Designing an antibody Fv against FlgN

The target is the flagellar protein FlgN from Rhodobacterales, possibly a single domain of it: MIVIDESQQEATATHEVADVVPVHDLLAACAREAARIALAAEKLDTSMGALLSHFAGKPDGVRTDDTHVRTLAQDLQDADRIRQELSGLARALNLAVAAQSMTALLSAEQVRTCTPLGTLQTRLLSQRSADNLSGSDRA

The starting Fv, with its heavy (H:) and light (L:) chains each numbered sequentially, is: VH: QVQLKESGPGLVAPSQSLSITCTVSGFSLTSNNVNWVRQPPEKGLEWLGMITPDDFTVYNSALKSRLSITKDNSKSQVFLKMNSLQTDDTARYYCAMVKNFQGFQYWGQGTLVTVSA VL: NIMMTQSPSSLAVSAGEKVTMSCKSSQSLLLSELGINFLAWYQQKPGQSPKLLIYWASTRASGVPDRFTGSGSGTDFTLTINSVQTEDLAVYYCHQYFHGDTFGGGTKLEIK

Predicted complex (target, then binder):
């Protein structure tokens, strides 16, 4: 019987494995982020258009109810988030383009330094699922 | 003007190590990758590995245990080391460069390495 | 590792004829988010280093004559030489550079 117990006891050993990401994964993530931000901007534009139509239909003396104030506050937050995400995306694209090769490796830390936004960091470091393998039909 | 030039030992005995130098000009190793490719006589091309500006290395998985790629940015040199040579490692060894994700636009002339007793 | 299969292994044609050669990949080379295939074609004339002909499956490299045309997507790719010239005597290699780097076995073109 092979000595399985010693190999099973490596669970107490801890080591830091440097996280790396292939450039093609980062580029794919950047393309997904651009699409997500475009959708967020469309939703923002629609919400602001509705607010403007509301106020334009109510001339001088219009009272703003709490729903419209909360919508405006959310729209301002969304606009700020979109701006920050675009800045991080631009830095991530510059990092990826500078690598010049699809199979080059970048550290996850390099990607994280592109943005302070933790949710964007996570999405930029996400890998493609097996269902999203470069979308050819198998022959 | 981008140029790459390989320099190697010519003849090496089996079981020894190979060391080849790629000297580059017209670009910086701090901003460009360098790739290694070999071609046995009368046979096809085989990619060996690459080194990035930040010293990350990627190797052909079939050869990874025998390969080491390093560089000296100040000398504009990239080094290929291969251990445990056998006669089927006889090949012309090239360094090559990809730019803008477009495949290998620039190649050295290659250096012939013969592994023979 | 990804496999690259070229066919035929060799062929001979007369100058002026049209030539096609195939390259097949065991995995897709399409980055679907960008619509780009990471496949290249190289020409290697006797005694010379390889020369890049086509990148991104269908884009001619600088200085490459327009008689060279790359096509295909995903796993199946074709190099076409519409009117072969005597100087086109070479071995032609495909190269995938998406899942690491892998070359095909080559297609040797001879001119009768």
């Amino acid at each position: 019987m092979i000595v399985i117990d010693e190999s099973q006891q490596e669970a107490t050993a801890t080591h830091e494995v440097a996280d790396v990401v292939p450039v093609h994964d980062l580029l794919a993530a950047c393309a997904r982020e651009a699409a997500r931000i475009a959708l967020a901007a469309e939703k923002l534009d629609t919400s602001m258009g509705a607010l403007l139509s509301h106020f334009a239909g109510k001339p001088d003396g219009v009272r703003t109810d709490d729903t419209h104030v909360r919508t405006l506050a959310q729209d301002l937050q969304d606009a700020d988030r979109i701006r920050q995400e675009l800045s991080g995306l631009a830095r991530a694209l510059n990092l990826a383009v500078a690598a010049q090769s699809m199979t080059a490796l970048l550290s996850a830390e390099q990607v994280r330094t592109c943005t302070p936004l933790g949710t964007l960091q996570t999405r930029l470091l996400s890998q493609r699922s097996a269902d999203n393998l470069s979308g050819s039909d198998r022959a | 003007q981008v140029q790459l030039k390989e320099s190697g030992p010519g003849l090496v005995a089996p079981s020894q190590s190979l060391s080849i130098t790629c000297t580059v000009s017209g670009f910086s190793l701090t901003s460009n990758n360098v790739n290694w490719v070999r071609q046995p006589p009368e046979k096809g091309l085989e990619w060996l590995g690459m080194i990035t500006p930040d010293d990350f290395t990627v190797y052909n998985s079939a050869l990874k245990s025998r390969l080491s790629i390093t560089k000296d940015n100040s000398k504009s040199q990239v080094f290929l080391k291969m251990n445990s040579l056998q006669t089927d490692d006889t090949a012309r060894y090239y360094c090559a460069m990809v730019k803008n994700f477009q495949g290998f636009q620039y190649w050295g002339q290659g250096t012939l390495v013969t592994v023979s007793a | 590792n990804i496999m690259m299969t070229q066919s035929p292994s060799s062929l001979a044609v007369s100058a002026g004829e049209k030539v096609t050669m195939s390259c097949k990949s065991s995995q897709s080379l399409l980055l679907s988010e960008l619509g780009i295939n990471f496949l290249a074609w190289y020409q290697q004339k006797p005694g010379q280093s390889p020369k890049l002909l086509i990148y991104w499956a269908s884009t001619r490299a600088s200085g490459v004559p327009d008689r060279f045309t790359g096509s295909g997507s995903g796993t199946d790719f074709t190099l076409t030489i519409n009117s072969v010239q005597t100087e086109d005597l070479a071995v032609y290699y495909c190269h995938q550079y998406f899942h690491g780097d892998t070359f095909g076995g080559g297609t040797k073109l001879e001119i009768k």

All structures and binding effects described here are computed predictions that would need experiments to confirm them.

What does L:p.Glu33Thr do to the starting design? In CDR-L1, L:Glu33 lies against the target's helical Ala28 and Ala31 and forms salt bridges with its Arg32 and Arg128. The calculation strongly disfavors the mutation, and the starting design stays. No reliable pose emerges, so the new contacts are unknown. Threonine is short, branched and uncharged, and may simply lack the reach to cover this surface.

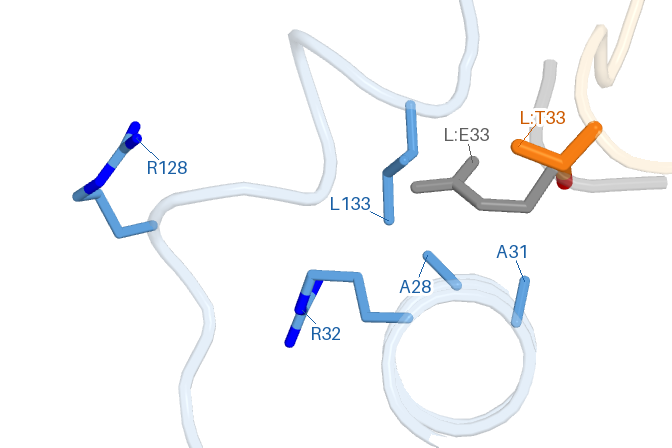
L:p.Glu33Thr near Ala28, Ala31, Arg32 and Arg128, with the old side chain gray, the new one orange and target residues blue. Throughout, dashed lines are the polar contacts of just the one model drawn; the discussion ignores those that don't recur across predictions.

How does L:p.His99Arg fare in CDR-L3, where the histidine only grazes the target's Thr103? It comes out ahead in the prediction and becomes the best design so far. The pose shifts, and the arginine lies against the target's His24 and hydrogen-bonds to it, while L:Phe98 loses its packing there. A long side chain with a polar tip probably lets this nearly idle position reach the helix.

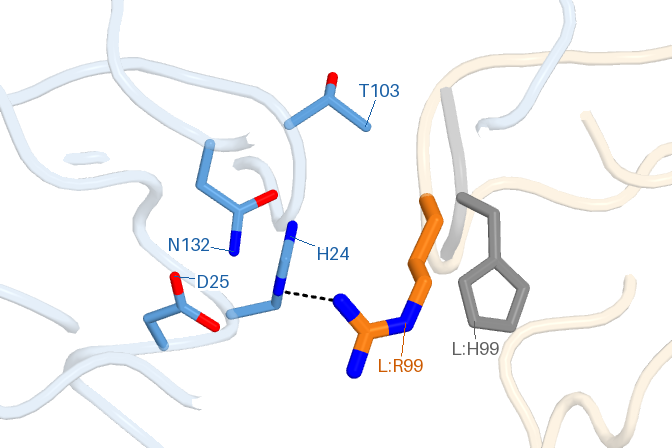
L:p.His99Arg with target His24 and Thr103, the old binder overlaid on the new pose.

In CDR-H1, H:Asn33 hydrogen-bonds to the backbone of the target's Ala99, so what follows from H:p.Asn33Ile? This step comes out far behind the best design so far and is dropped. In a shifted pose, the isoleucine rests on the target's Ala104, which H:Thr52 no longer covers. Isoleucine has no polar group to offer the backbone, and the hydrophobic contact seems a poor substitute for the lost bond.

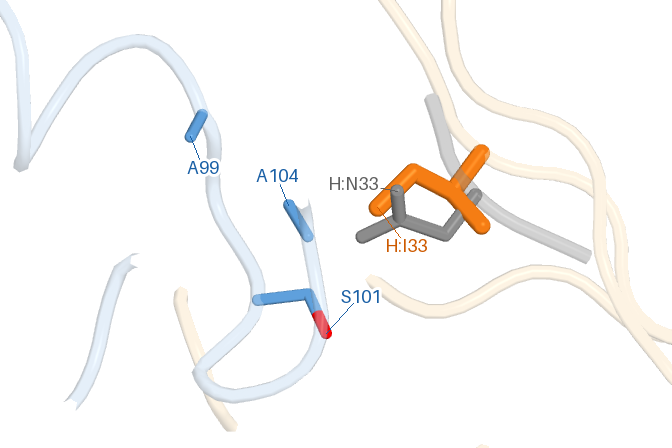
H:p.Asn33Ile beside target Ala99, Ser101 and Ala104.

What about H:p.Asn100Leu, at a CDR-H3 residue whose backbone hydrogen-bonds to the target's Gln100? The prediction hardly changes, and asparagine stays. Leucine keeps the bond, which likely explains the tolerance, since a main-chain interaction needs no particular side chain. The pose shifts and brings H:Trp47, H:Val58 and L:Gly100 into contact with the target's Thr103, without net benefit.

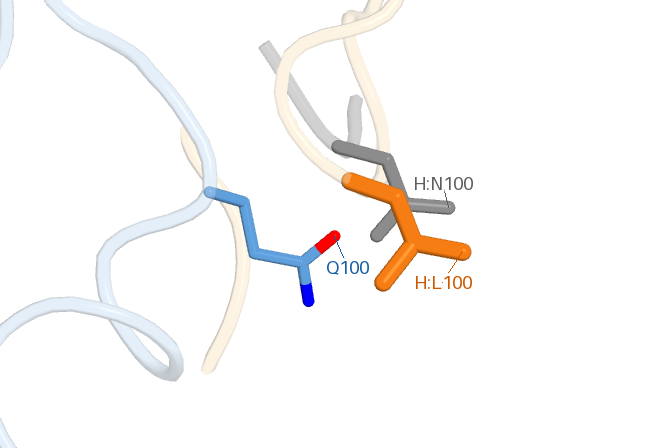
H:p.Asn100Leu next to target Gln100.

H:Asn32 in CDR-H1 also hydrogen-bonds to the target's Gln100; what is the effect of H:p.Asn32Gly? It is heavily disfavored by the calculation and is set aside. The variant cannot be placed on the target with confidence. Glycine removes the bonding amide and adds backbone flexibility, and either change could be responsible.

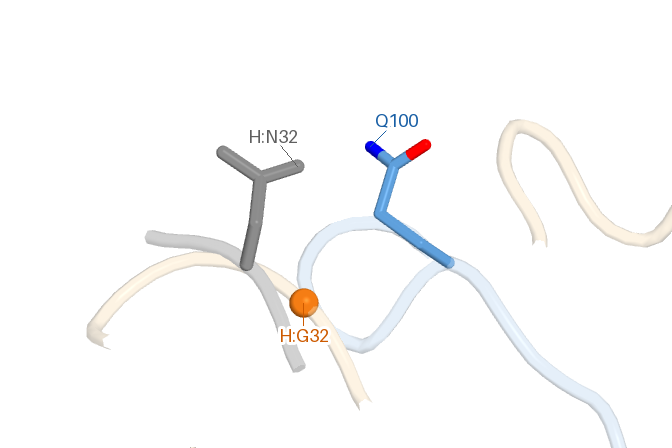
H:p.Asn32Gly and target Gln100.

How does H:p.Val98Tyr compare, given that this CDR-H3 valine just brushes the target's Gln100 and Ser101? It comes out level with the best design so far, which keeps its valine. The tyrosine packs against Ser101 and hydrogen-bonds to it, and H:Ser31, H:Val58 and H:Lys99 gain contacts with the same target loop. There is evidently room for the ring, but the contacts do not explain why nothing is gained.

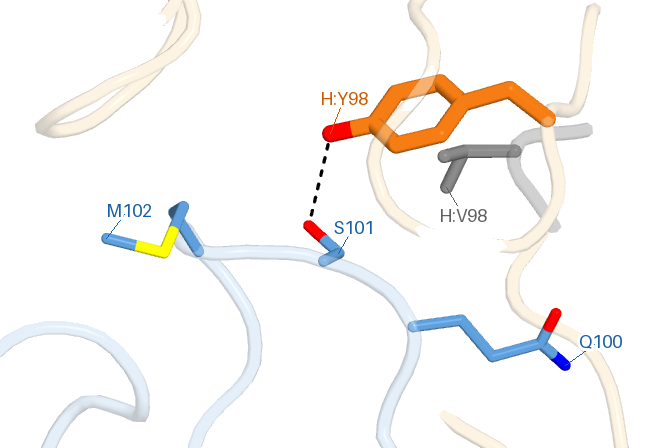
H:p.Val98Tyr with target Gln100, Ser101 and Met102.

What happens with L:p.Leu31Ala in CDR-L1, where the leucine now only skims the target's Leu27, Ala28 and Met102? The variant falls far behind in the prediction, so leucine stays. No dependable pose is found. Although its contacts look slight, leucine may fill a hydrophobic space between the target's helix and loop, or support the shape of its own loop, in a way that a methyl group cannot.

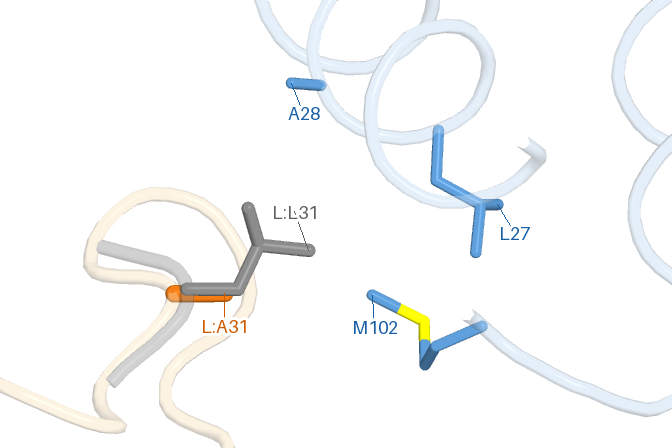
L:p.Leu31Ala near target Leu27, Ala28 and Met102, the variant overlaid on the earlier pose.

L:Asp101 in CDR-L3 makes only glancing contact with the target's Thr103, so what does L:p.Asp101Glu do? The calculation favors it, and it joins L:Arg99 in the best design so far. Glutamate hydrogen-bonds to Thr103. As the pose adjusts, H:Trp47 and H:Val58 settle against that threonine, and the backbone of H:Ser31 bonds to the target's Gln100. With the charge unchanged, the extra methylene probably matters by bringing the carboxylate within bonding distance.

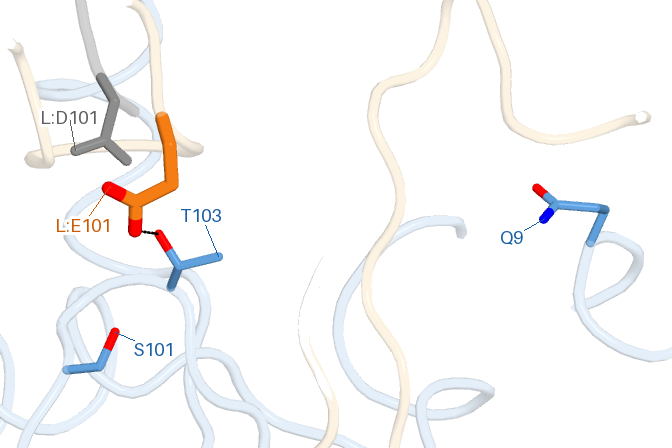
L:p.Asp101Glu with target Ser101 and Thr103.

What is the combined effect of H:p.Phe56Ile/H:p.Lys99Gln/L:p.Leu31Phe? Beforehand, H:Phe56 in CDR-H2 covers the target's strand residues Val20, Leu105, Leu106 and Ser107, H:Lys99 in CDR-H3 grazes its Gln100, and L:Leu31 rests on its Ala28. The set comes out ahead in the prediction, and all three mutations are carried forward.

In the shifted pose, H:Ile56 keeps Leu105 through Ser107 but leaves Val20, H:Gln99 remains peripheral, and L:Phe31 spreads over Leu27, Ala28 and Met102. L:Glu101 now packs against Thr103, while H:Trp47 and H:Val58 lose that contact and H:Thr52 loses Ala104. Fuller hydrophobic filling at L:31 would fit the earlier alanine result, but no single mutation can be credited.

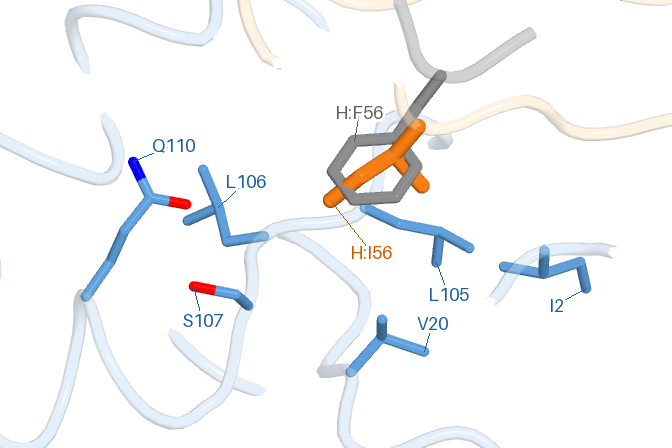
H:p.Phe56Ile beside target Val20, Leu105, Leu106 and Ser107.

Where does H:p.Thr57Val lead, at a CDR-H2 residue in faint contact with the target's Ile2? The calculation shows no real preference, and threonine is retained. The valine's backbone hydrogen-bonds to the backbones of the target's Ile2 and Ile4. These lie at the start of the target chain, which may be mobile enough that the cost of ordering it cancels the gain.

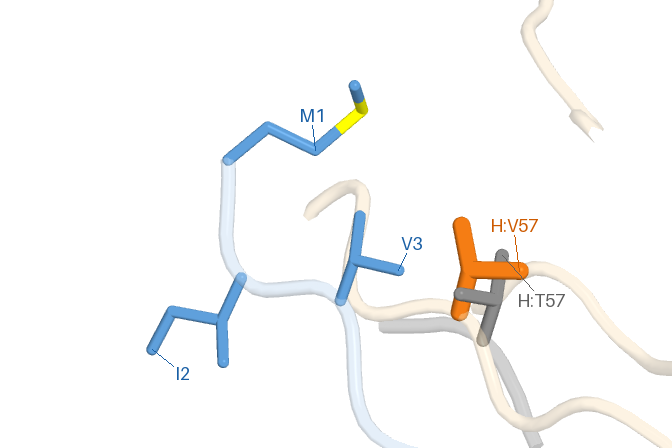
H:p.Thr57Val near target Met1, Ile2 and Val3.

L:Phe98 in CDR-L3 sits against the target's His24 and Met102 at this point, so how does L:p.Phe98Ile perform? The prediction is about even, and the mutation is not adopted. Isoleucine keeps His24 but gives up Met102. The pose moves, with L:Phe31 reaching His24, H:Trp47 reaching Thr103 and H:Thr52 reaching Ala104, while L:Glu101 loses its packing on Thr103. These exchanges may balance out, suggesting that an aromatic ring is optional here.

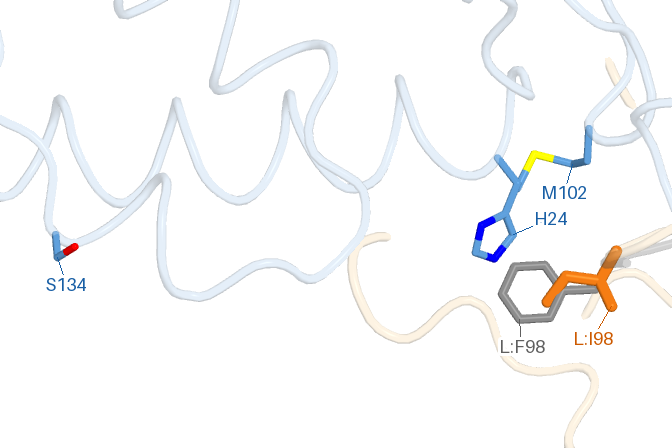
L:p.Phe98Ile with target His24 and Met102.

What does the calculation make of H:p.Phe101Gln? This CDR-H3 phenylalanine nestles among the target's Val23, Val97, Gln100, Ser101 and Met102, with a hydrogen bond between its backbone and that of Gln100. The mutation is sharply disfavored and is discarded. No trustworthy pose remains. A flexible, polar glutamine probably cannot replace a flat hydrophobic ring fitted against the valines and methionine.

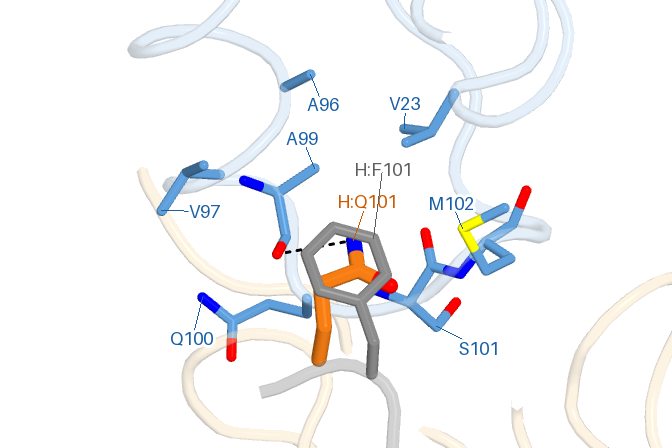
H:p.Phe101Gln among target Val23, Val97, Gln100, Ser101 and Met102.

How does H:p.Met50Phe turn out in CDR-H2, where the methionine lies across the target's Thr103 and Ala104? It comes out behind the best design so far, so methionine stays. Phenylalanine retains only Thr103, and the pose shifts. H:Ser31 and H:Asn33 lose their hydrogen bonds to the target's Gln100 and Ala99, and H:Ile56 leaves Leu106. The rigid ring likely fits less well than the pliable methionine and pulls neighboring contacts out of line.

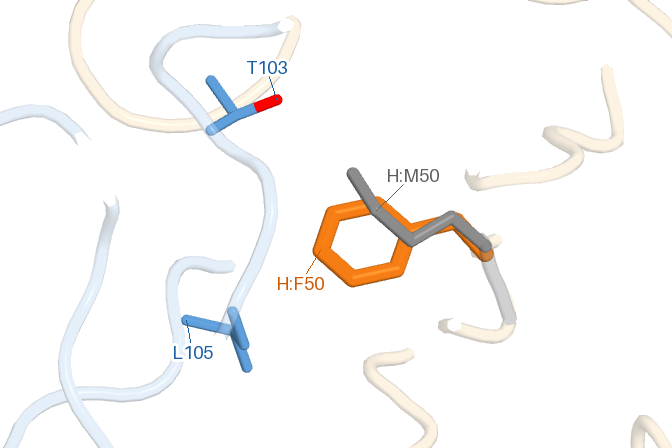
H:p.Met50Phe with target Thr103 and Leu105, the old binder overlaid on the new pose.

What comes of L:p.Glu33Phe, now that the glutamate lies on the target's Ala28 and Ala31 without its original salt bridges? The result is neither favored nor disfavored, and glutamate stays. Phenylalanine covers both alanines and also meets the target's Arg32. Taken with the threonine result, this suggests that reach matters more than negative charge, although the two mutations are tested in different backgrounds.

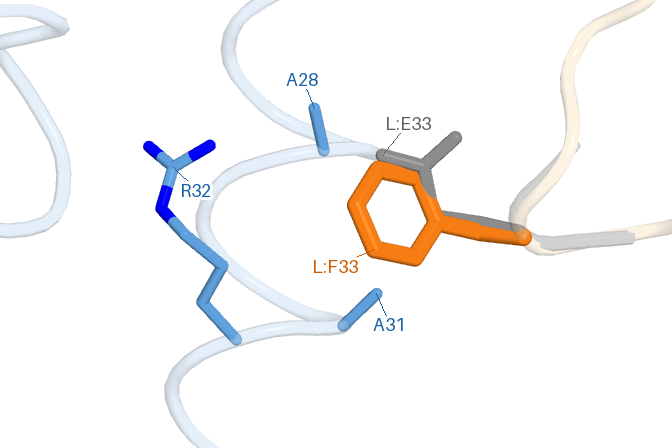
L:p.Glu33Phe by target Ala28, Ala31 and Arg32, the old binder overlaid on the new pose.

What happens with H:p.Phe101Trp, at the ring lodged between the target's Val23, Val97 and Gln100 through Met102? The variant comes out behind in the prediction and is not kept. Tryptophan preserves that packing, adds Leu27 and hydrogen-bonds to the backbone of Val97, but the main-chain bond to Gln100 disappears. In the altered pose, H:Ser31 and H:Asn32 also lose Gln100 and L:Phe98 loses His24, though H:Trp47 and L:Gly100 gain Thr103. The larger ring seems to fit only by disturbing the bonds around Gln100.

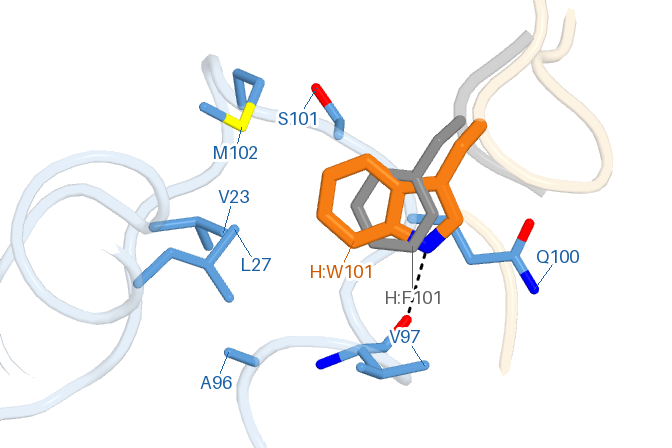
H:p.Phe101Trp among target Val23, Leu27, Val97, Gln100 and Met102, the old binder overlaid on the new pose.

How does L:p.Phe98Tyr affect the design, with the phenylalanine resting on the target's His24 and Met102? The prediction is essentially unchanged, and phenylalanine stays. Tyrosine keeps the same partners despite a shift in pose, and its hydroxyl makes no new bond to the target. Together with the isoleucine result, this suggests that the position accepts a range of bulky, largely hydrophobic side chains.

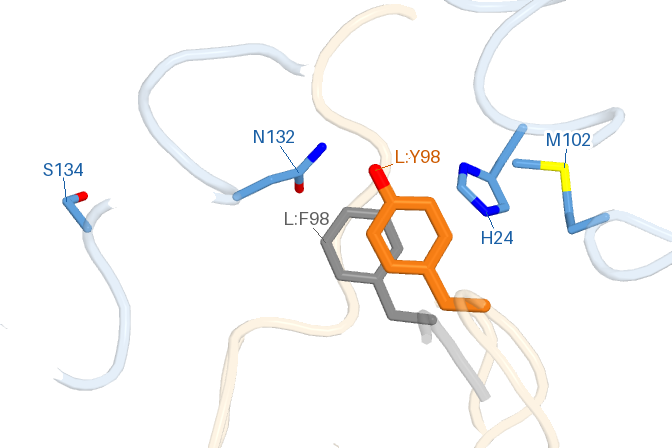
L:p.Phe98Tyr with target His24 and Met102.

The best design overall carries H:p.Phe56Ile/H:p.Lys99Gln/L:p.Leu31Phe/L:p.His99Arg/L:p.Asp101Glu. It comes out far ahead of the start in the prediction, with a confidently modelled interface.

Its sequence is: VH: QVQLKESGPGLVAPSQSLSITCTVSGFSLTSNNVNWVRQPPEKGLEWLGMITPDDITVYNSALKSRLSITKDNSKSQVFLKMNSLQTDDTARYYCAMVQNFQGFQYWGQGTLVTVSA VL: NIMMTQSPSSLAVSAGEKVTMSCKSSQSLLFSELGINFLAWYQQKPGQSPKLLIYWASTRASGVPDRFTGSGSGTDFTLTINSVQTEDLAVYYCHQYFRGETFGGGTKLEIK

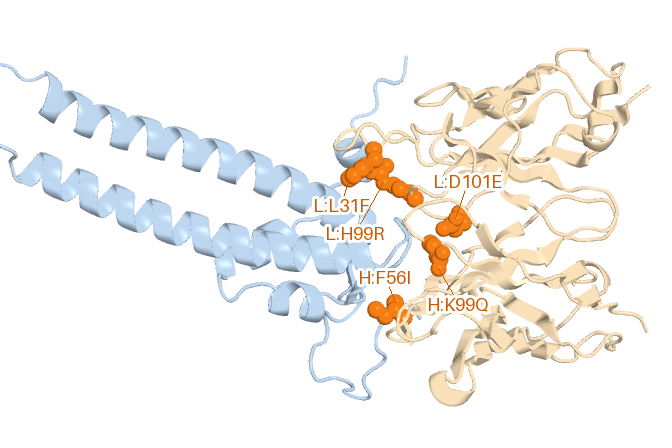
The whole final complex, with FlgN pale blue, the Fv pale orange and side chains that differ from the start as orange spheres.

Against FlgN, the predictions favor a binder that grips the loop from Gln100 to Ala104 and the helix beside it. H:101 does best with phenylalanine, against the target's Val23, Val97 and Met102. Around it, the calculation favors polar asparagines at H:32 and H:33, bonding to Gln100 and the Ala99 backbone, and flexible methionine at H:50 over Thr103 and Ala104. H:Ile56 and H:Val58 cover the adjoining strand and H:Asp54 bonds to Gln110, though their individual worth is untested.

In the light chain, the predictions favor hydrophobic bulk at L:31 and a far-reaching side chain at L:33 over the target's helix. Long polar residues suit CDR-L3, with arginine at L:99 for His24 and glutamate at L:101 for Thr103. L:98, H:57, H:98 and H:100 tolerate the substitutions tried, without gain. The calculation disfavors shortening L:31 or L:33, removing the CDR-H1 amides, putting a ring at H:50, and making H:101 polar or larger. Added contacts alone do not ensure better predicted binding, especially when the hydrogen bonds around the target's Ala99 and Gln100 are lost.